Designing an antibody Fv against TsaE

A tryptophan in a helix near the target's N-terminus is the landmark of this site, with isoleucines on either side and tyrosines and lysines close by. The target is the tRNA threonylcarbamoyladenosine biosynthesis protein TsaE from an unclassified Rickettsiales bacterium, possibly just one domain of it. Every structure and outcome here is a prediction, with no laboratory measurement behind it.

Target sequence: MNIINYYNIWIIYKKMKDEFKIYLPSLDVTKNFASKLAKISNKSLFISLRGKLGSGKTTFSRFFINSLSNKKIKVSSPTFPLVNIYEMSSVTIWHYDLYRLKKKSEVYALDFDIALNDIVLVEWPEIIESILPTNRIDIKFDEDKDSNLFMEIKILGNEEMKGYFGLNE

Starting Fv: VH: EVKLEESGGGLVQPGGSLKLSCAASGFTLNDYVMSWVRQTPDKRLELVAATDLLLKITYYPDSVKGRFTISRDRAKNTLYLQMSSLKSEDTAMYYCTRLFNEGPGGFDYWGQGTLVTVSA VL: DIVMTQSQKFMSTSVGDRVTVTCKASQNIRTFFAWYQQKPGQSPKGLIYSASNRLSGVPDRFIGSGSGTDFTLTISNVQSGDLAEYFCQQFYSNPATFGAGTKLELK

Predicted starting complex, target first:
């Protein structure tokens, strides 16, 4: 079964070199994009999630993780444990929230070096900016002047993924 | 200067087929959601096809689903609407439209339209 | 489907007047809403995006407002060129739907 014609086609985007912006009129758009991105992922993918508290980072992560699961999984915010790990049949997902992290080096106590072999979702990545992998997807949740929510997506280093979204043209 | 120019309309009998073209200039089709909107003789506007190349999805309302196909030719920067199994209620002026992308907007540019008349 | 209702099919006005065109959505569409102008014999033209923002080249006498379900287009200092039909549209969900139009005429 193809999941088509049920998307909100009115995804308002502006395509630039290596990046694009998607407006989010409803959670359906967030869910559809998160699911599409998860479907085209491999056993290894790195996604950074930026934006204000409550902007949609955890909601995106929840949709992403559940799209790769045979069963609905309760995806809790990792604000306090700093990382939650989801072991699926063929992939492992590491869901980080680094808001409370005090030093960059502490991320290695959370097995960050091991996580890079798997799928990684990092909320609040700013403290570890200098060690983010060069092949990654950066997603920033933001609002325009009229309080309309959008995601700004930048694809770094992954030419196959850029090609999927028409960014190599 | 952004310009959309439709062609390919005409008179056709019920059950017939037609292919509409929309030549775009001043922008790259693939950077935008593109659509076809028709205006029936009573002046009502109806979306009949839309395409998003970012997520590679298309949308058709139930009134035309299975009968109309939106497509494009990247090299020619041209949008198409293949219409088949045409009915009298498909009689309308057909417009090619571009979705505004500097904010949550509607269609910022419309072509001049091409008339499709379906009658016996 | 989201129904867009323009309750007045015709509105009479004079050059120099202020006129307000209304549109109601059958559900909350936030600001995912646009206005179009269609002059006689011409194709529609975009006027307002995101409920309240003018597209490039639109005179500042065209003022869009509203959010949620109730939207208005106010035209101050009406000019003869503003005598046209005005359509609202939502682009919140599929299918994107249009109002039936409001024709602005001379008294």
């Amino acid at each position: 079964m193809n999941i088509i014609n049920y998307y909100n086609i009115w995804i308002i985007y502006k395509k630039m070199k290596d990046e694009f912006k998607i407006y989010l009129p409803s959670l359906d758009v967030t869910k559809n994009f998160a699911s599409k991105l998860a479907k085209i992922s491999n056993k290894s993918l790195f996604i950074s999630l930026r934006g204000k508290l409550g902007s949609g980072k955890t909601t995106f992560s929840r949709f992403f993780i559940n799209s790769l699961s045979n069963k609905k999984i309760k995806v809790s915010s990792p604000t306090f444990p700093l990382v939650n790990i989801y072991e699926m049949s063929s992939v492992t997902i590491w869901h980080y929230d680094l808001y409370r992290l005090k030093k960059k080096s502490e991320v290695y106590a959370l097995d960050f070096d091991i996580a890079l072999n798997d799928i990684v979702l990092v909320e609040w990545p700013e403290i570890i900016e200098s060690i983010l992998p060069t092949n990654r997807i950066d997603i920033k949740f933001d609002e325009d002047k009229d309080s309309n929510l959008f995601m700004e997506i930048k694809i770094l280093g992954n030419e196959e993924m850029k090609g999927y979204f028409g960014l190599n043209e | 200067e952004v310009k959309l120019e439709e062609s390919g309309g005409g008179l056709v009998q019920p059950g017939g087929s037609l292919k509409l073209s929309c030549a775009a200039s001043g922008f790259t089709l693939n950077d935008y959601v593109m659509s076809w909107v028709r205006q029936t003789p009573d002046k009502r506007l109806e979306l009949v096809a839309a395409t998003d190349l970012l997520l590679k999805i298309t949308y058709y309302p139930d009134s035309v689903k299975g009968r109309f196909t939106i497509s494009r030719d990247r090299a020619k920067n041209t949008l198409y609407l293949q219409m088949s199994s045409l009915k009298s209620e498909d009689t309308a002026m057909y417009y090619c439209t571009r979705l505004f992308n500097e904010g949550p907007g509607g269609f910022d540019y419309w072509g001049q339209g091409t008339l499709v008349t379906v009658s016996a | 489907d989201i129904v867009m209702t323009q309750s007045q099919k015709f509105m009479s006005t004079s050059v120099g007047d202020r006129v307000t065109v209304t549109c109601k959505a059958s559900q909350n569409i936030r600001t995912f809403f646009a206005w179009y102008q269609q002059k006689p014999g011409q194709s529609p033209k975009g006027l307002i995006y995101s409920a309240s923002n003018r597209l490039s080249g639109v005179p500042d006498r065209f003022i869009g407002s509203g959010s949620g379900t109730d939207f208005t287009l106010t035209i101050s200092n009406v000019q003869s060129g503003d005598l046209a039909e005005y359509f609202c549209q939502q682009f919140y969900s599929n299918p994107a739907t249009f109002g039936a139009g409001t024709k602005l005429e001379l008294k």

Numbering is sequential along each chain and follows no antibody scheme. In the starting model, target Trp10 is surrounded by both antibody chains, while heavy-chain CDR-H2 lies against a largely nonpolar patch. Each variant is compared with the baseline, the best design up to that point.

1. Q: What happens with threonine in place of heavy-chain Ile57, in CDR-H2? A: The calculation has no real preference, and the baseline stays. Isoleucine rests against target Tyr7 and Ile9, whereas the smaller, more polar threonine finds no lasting partner. Neighboring contacts rearrange, which may offset the loss.

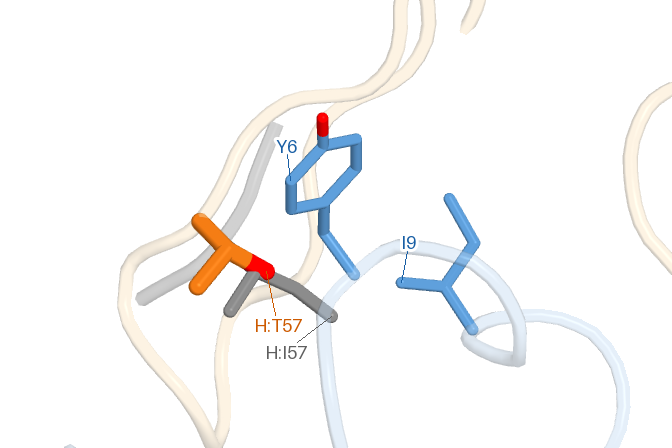
Threonine in place of heavy-chain Ile57 near target Tyr6 and Ile9, with the old side chain gray, the new one orange and target residues blue. Each close-up shows one of several predicted models, with close polar atoms joined by dashes; the text counts only contacts that most of the models share.

2. Q: How does leucine fare in place of light-chain Ser93, in CDR-L3? A: It comes out about level and is not kept. Either residue only grazes target Asn8 and Trp10, so the added nonpolar bulk seems to have little to cover.

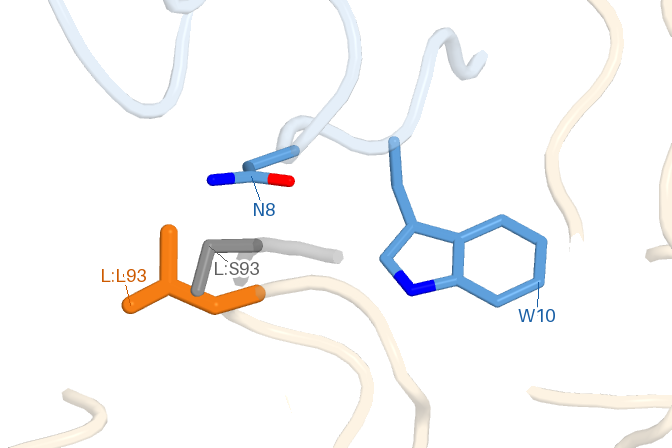
Leucine in place of light-chain Ser93, with target Asn8 and Trp10.

3. Q: What about valine in place of light-chain Phe91, in CDR-L3? A: The calculation is indifferent, leaving the baseline as it is. The phenylalanine ring lies against target Trp10, a contact the shorter valine does not maintain. The other residues around that tryptophan may be enough to hold it.

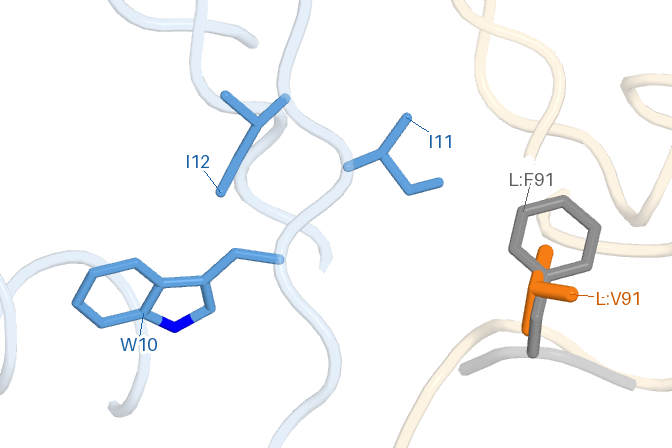
Valine in place of light-chain Phe91, with target Trp10, Ile11 and Ile12.

4. Q: What does asparagine do in place of heavy-chain Tyr59, in CDR-H2? A: It is neither favored nor disfavored, so tyrosine stays. Tyrosine brushes target Asn5, and asparagine is just as loosely associated with target Ile9. The position appears peripheral.

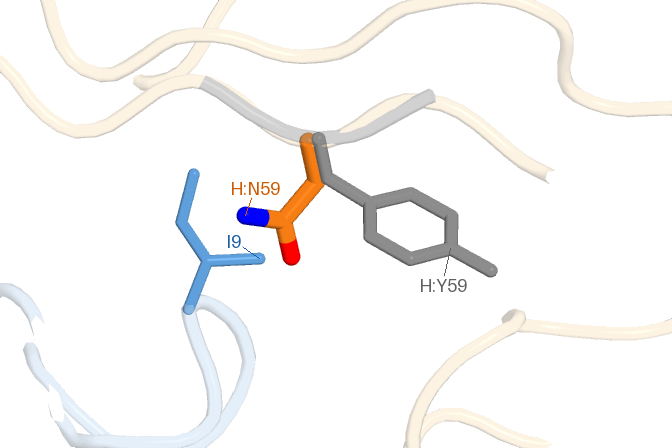
Asparagine in place of heavy-chain Tyr59, with target Ile9.

5. Q: How does leucine compare in place of heavy-chain Ile57? A: The calculation favors it, and it becomes the baseline. Leucine retains the contact with target Tyr7 but gives up target Ile9, while light-chain Asn94 settles against target Asn8 and Ile9. The two side chains are isomers, so the benefit plausibly comes from shape and its effect on the surrounding fit.

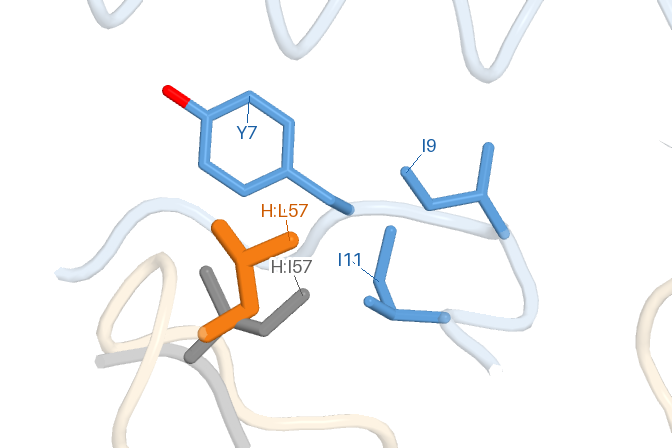
Leucine in place of heavy-chain Ile57, with target Tyr7, Ile9 and Ile11.

6. Q: What follows from leucine in place of heavy-chain Asp52, in CDR-H2? A: This variant is favored by the calculation and carried forward. In the baseline, aspartate lies against target Tyr13; leucine instead meets target Ile9 and Ile12, which probably suit a hydrocarbon better than a charge. The Fv also repositions, forming a salt bridge from heavy-chain Asp31 to target Lys14 and losing hydrogen bonds to target Tyr13 and Lys15, so the effect may not be purely local.

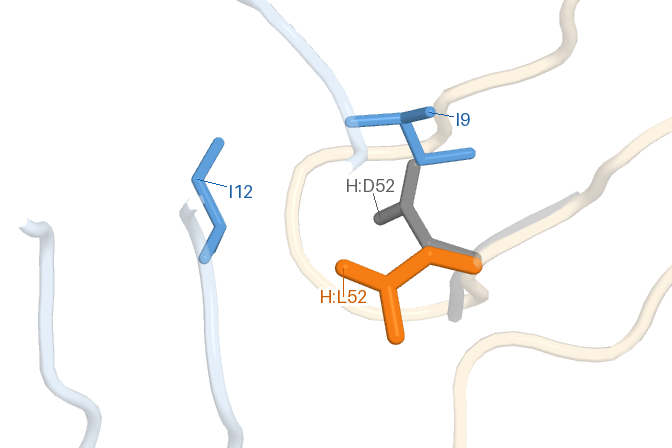
Leucine in place of heavy-chain Asp52, with target Ile9 and Ile12.

7. Q: What comes of arginine in place of light-chain Tyr92 together with tyrosine in place of light-chain Ala96, both in CDR-L3? A: The pair is strongly disfavored by the calculation and is dropped. Arginine stays against target Pro25 and hydrogen-bonds to its backbone, but the backbone hydrogen bond to target Asn8 disappears. Where alanine touched only target Trp10, tyrosine also reaches target Asn8 and Ile9. The Fv moves, and heavy-chain Val33 loses target Ile9 and Trp10. Crowding beside the tryptophan is a plausible cause, though neither change is tested alone.

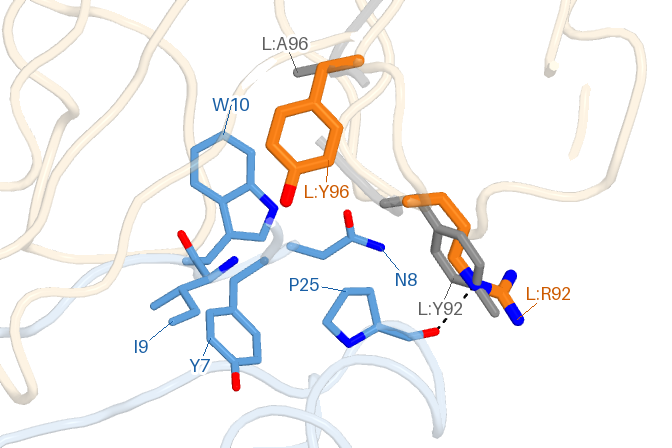
Arginine in place of light-chain Tyr92 and tyrosine in place of light-chain Ala96, with target Tyr7, Asn8, Ile9, Trp10 and Pro25.

8. Q: What is the effect of threonine in place of heavy-chain Val33, in CDR-H1? A: The calculation favors the change, and the baseline takes it on. Threonine has nearly the shape of valine, with a hydroxyl replacing a methyl, and both touch target Ile9 and Trp10. The contacts do not explain the gain.

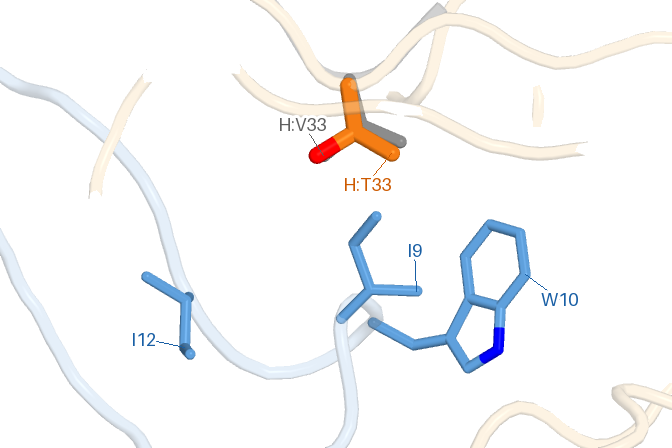
Threonine in place of heavy-chain Val33, with target Ile9, Trp10 and Ile12.

9. Q: How does the design respond to phenylalanine in place of heavy-chain Leu55, in CDR-H2, plus serine in place of heavy-chain Phe100, in CDR-H3? A: Together they are favored by the calculation, and both enter the baseline. Phenylalanine keeps leucine's contacts with target Tyr7, Ile12 and Phe165, including the backbone-to-backbone hydrogen bond with Phe165, and extends to target Phe20, Ile22 and Phe33. Heavy-chain position 100 only skims target Tyr13, before and after. Better filling of a nonpolar pocket is an attractive explanation, but the two changes cannot be credited separately.

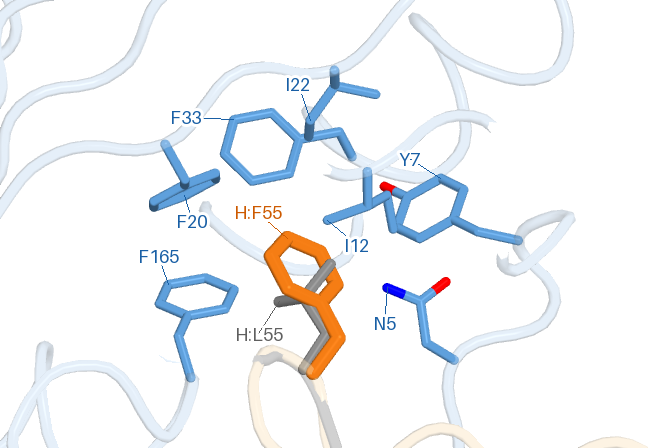
Phenylalanine in place of heavy-chain Leu55, with target Tyr7, Ile12, Phe20, Ile22, Phe33 and Phe165.

10. Q: On this baseline, how does leucine fare in place of light-chain Ser93? A: The calculation again sees little difference, and serine remains. Both residues make only glancing contact with target Asn8, consistent with a position at the edge of the interface.

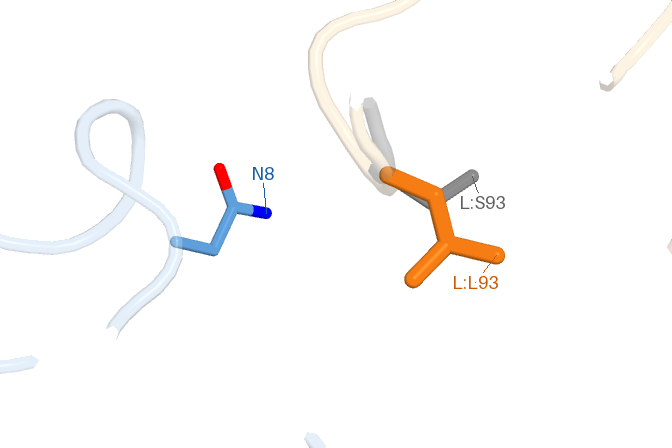
Leucine in place of light-chain Ser93, with target Asn8.

11. Q: What happens with aspartate in place of heavy-chain Leu57? A: The calculation strongly disfavors it, so leucine stays. By now leucine rests on target Ile9; aspartate abandons it for a salt bridge with target Lys36. Heavy-chain Thr33 also loses target Ile9, and heavy-chain Leu54 loses target Lys14. Threonine here shed its nonpolar contacts without penalty in an earlier baseline, so the likelier trouble is a charge beside a greasy patch and the rearrangement that accompanies it.

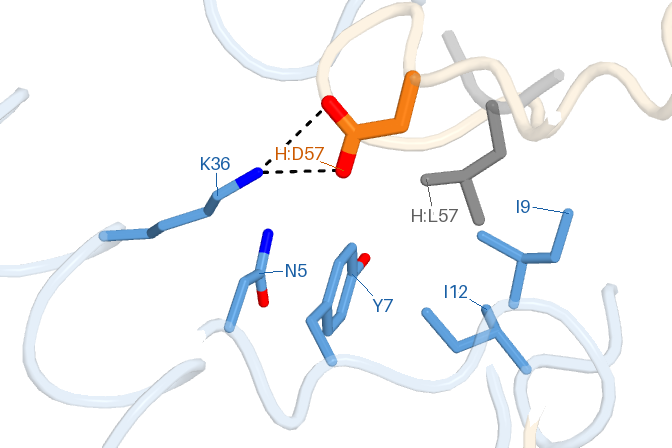
Aspartate in place of heavy-chain Leu57, with target Tyr7, Ile9, Ile12 and Lys36.

12. Q: What about isoleucine in place of heavy-chain Asn101, in CDR-H3? A: The result is essentially a tie, and the change is set aside. Both residues hydrogen-bond to target Lys15 through their own backbone, which probably makes the side chain unimportant.

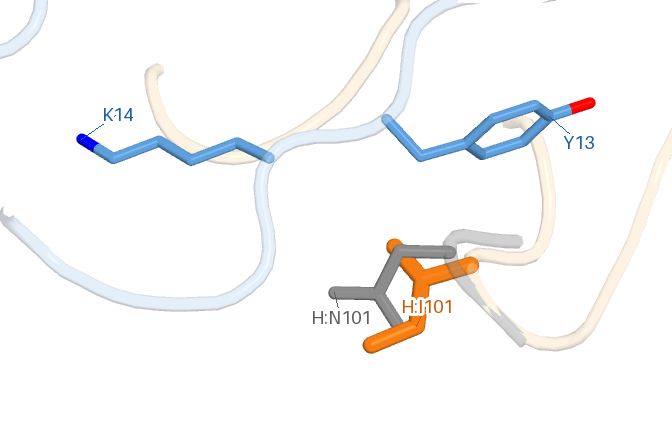
Isoleucine in place of heavy-chain Asn101, with target Tyr13 and Lys14.

13. Q: What does methionine do in place of heavy-chain Lys56, in CDR-H2? A: Neither is favored over the other, and the baseline holds. Lysine lightly touches target Gly163 and Tyr164, while methionine leans on target Ile3. That nonpolar contact near the chain's tip appears to add little.

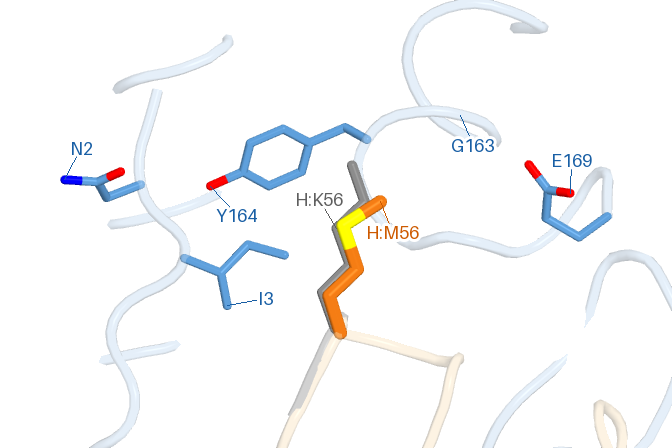
Methionine in place of heavy-chain Lys56, with target Ile3, Gly163 and Tyr164.

14. Q: How does histidine compare in place of light-chain Tyr92? A: The calculation rates them about equally, so tyrosine is retained. The smaller ring loses target Pro25, but the backbone hydrogen bond to target Asn8 survives. The proline contact seems dispensable.

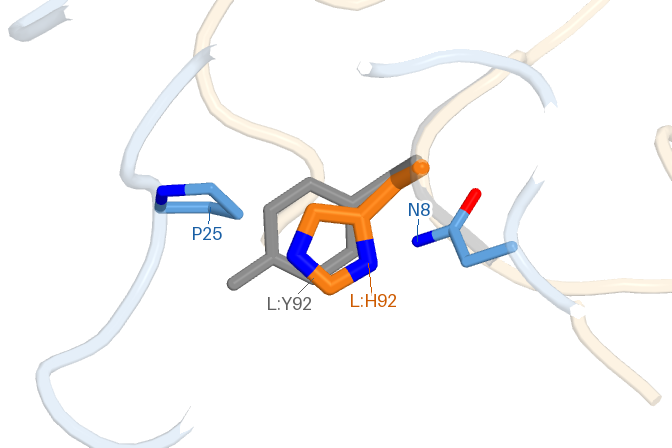
Histidine in place of light-chain Tyr92, with target Asn8 and Pro25.

15. Q: What follows from tyrosine in place of light-chain Phe32, in CDR-L1? A: No clear preference emerges, and the baseline is unchanged. Phenylalanine meets target Tyr23, and tyrosine adds target Ile11 and Pro25. Elsewhere, polar contacts form while light-chain Thr31 loses its close fit with target Asp146. A broader footprint alone does not improve the prediction.

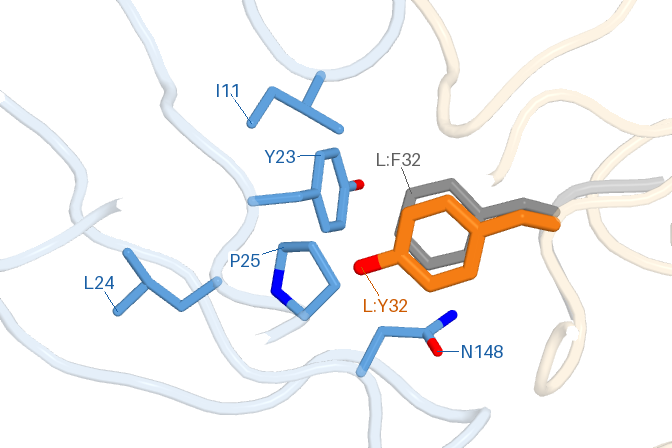
Tyrosine in place of light-chain Phe32, with target Ile11, Tyr23 and Pro25.

16. Q: What is the effect of glutamine in place of heavy-chain Phe55? A: It is disfavored by the calculation and is not adopted. Glutamine keeps target Phe165 and the backbone hydrogen bond, but leaves target Tyr7, Ile12, Phe20, Ile22 and Phe33 for target Asn2, Ile4 and Tyr164. Heavy-chain Leu54 also loses target Ile12 and Lys14. A new hydrogen bond to the backbone of target Tyr164 apparently cannot repay vacating the nonpolar pocket.

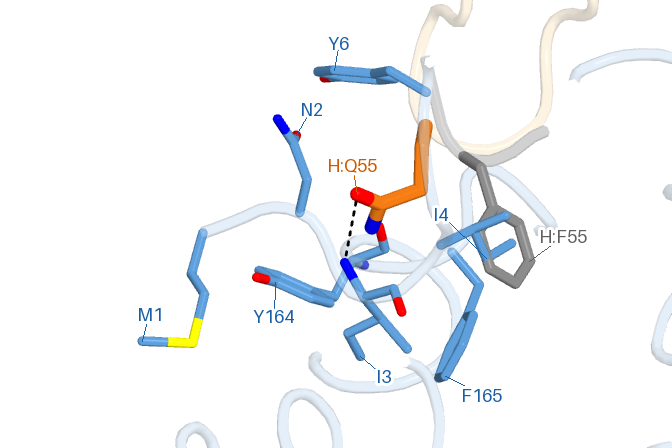
Glutamine in place of heavy-chain Phe55, with target Asn2, Ile4, Tyr164 and Phe165.

The best design overall is variant 9, which the calculation strongly favors over the start and models with a confident interface. It carries heavy-chain Thr33, Leu52, Phe55, Leu57 and Ser100, with the light chain unchanged.

Final Fv: VH: EVKLEESGGGLVQPGGSLKLSCAASGFTLNDYTMSWVRQTPDKRLELVAATLLLFKLTYYPDSVKGRFTISRDRAKNTLYLQMSSLKSEDTAMYYCTRLSNEGPGGFDYWGQGTLVTVSA VL: DIVMTQSQKFMSTSVGDRVTVTCKASQNIRTFFAWYQQKPGQSPKGLIYSASNRLSGVPDRFIGSGSGTDFTLTISNVQSGDLAEYFCQQFYSNPATFGAGTKLELK

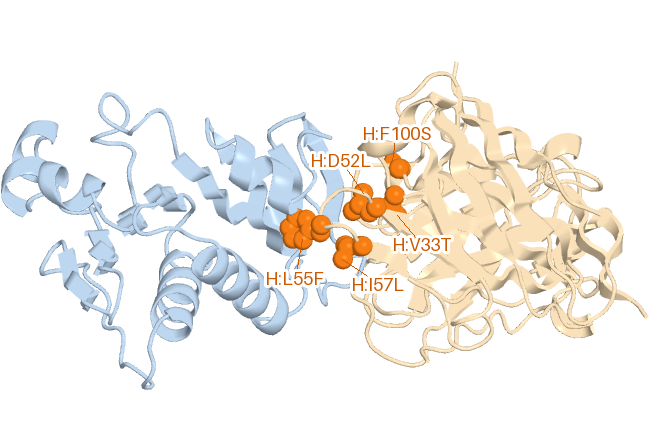
The final complex, with the target pale blue, the binder pale orange and side chains that differ from the start as orange spheres.

For this target, the predictions favor a nonpolar CDR-H2. Heavy-chain position 55 suits an aromatic ring among target Tyr7, Ile12, Phe20, Ile22, Phe33 and Phe165, with heavy-chain Leu54 alongside. Leucines at heavy-chain 52 and 57 and threonine at heavy-chain 33 are favored around target Ile9.

Target Trp10 remains enclosed by mostly nonpolar side chains: heavy-chain Leu47, Ala50, Leu99 and Phe107, and light-chain Phe91 and Ala96. Polar contacts complete the modelled interface, including heavy-chain Asp31 with target Lys14, and light-chain Thr31, Ser50 and Asn53 with the target loop spanning Lys145 to Asn148. Heavy-chain 56, 59 and 101 and light-chain 32, 91, 92 and 93 each tolerate a single change without gain.

The predictions argue against aspartate at heavy-chain 52 or 57, glutamine at heavy-chain 55, and arginine at light-chain 92 combined with tyrosine at light-chain 96. They favor keeping the nonpolar patch covered over trading that cover for a salt bridge or hydrogen bond.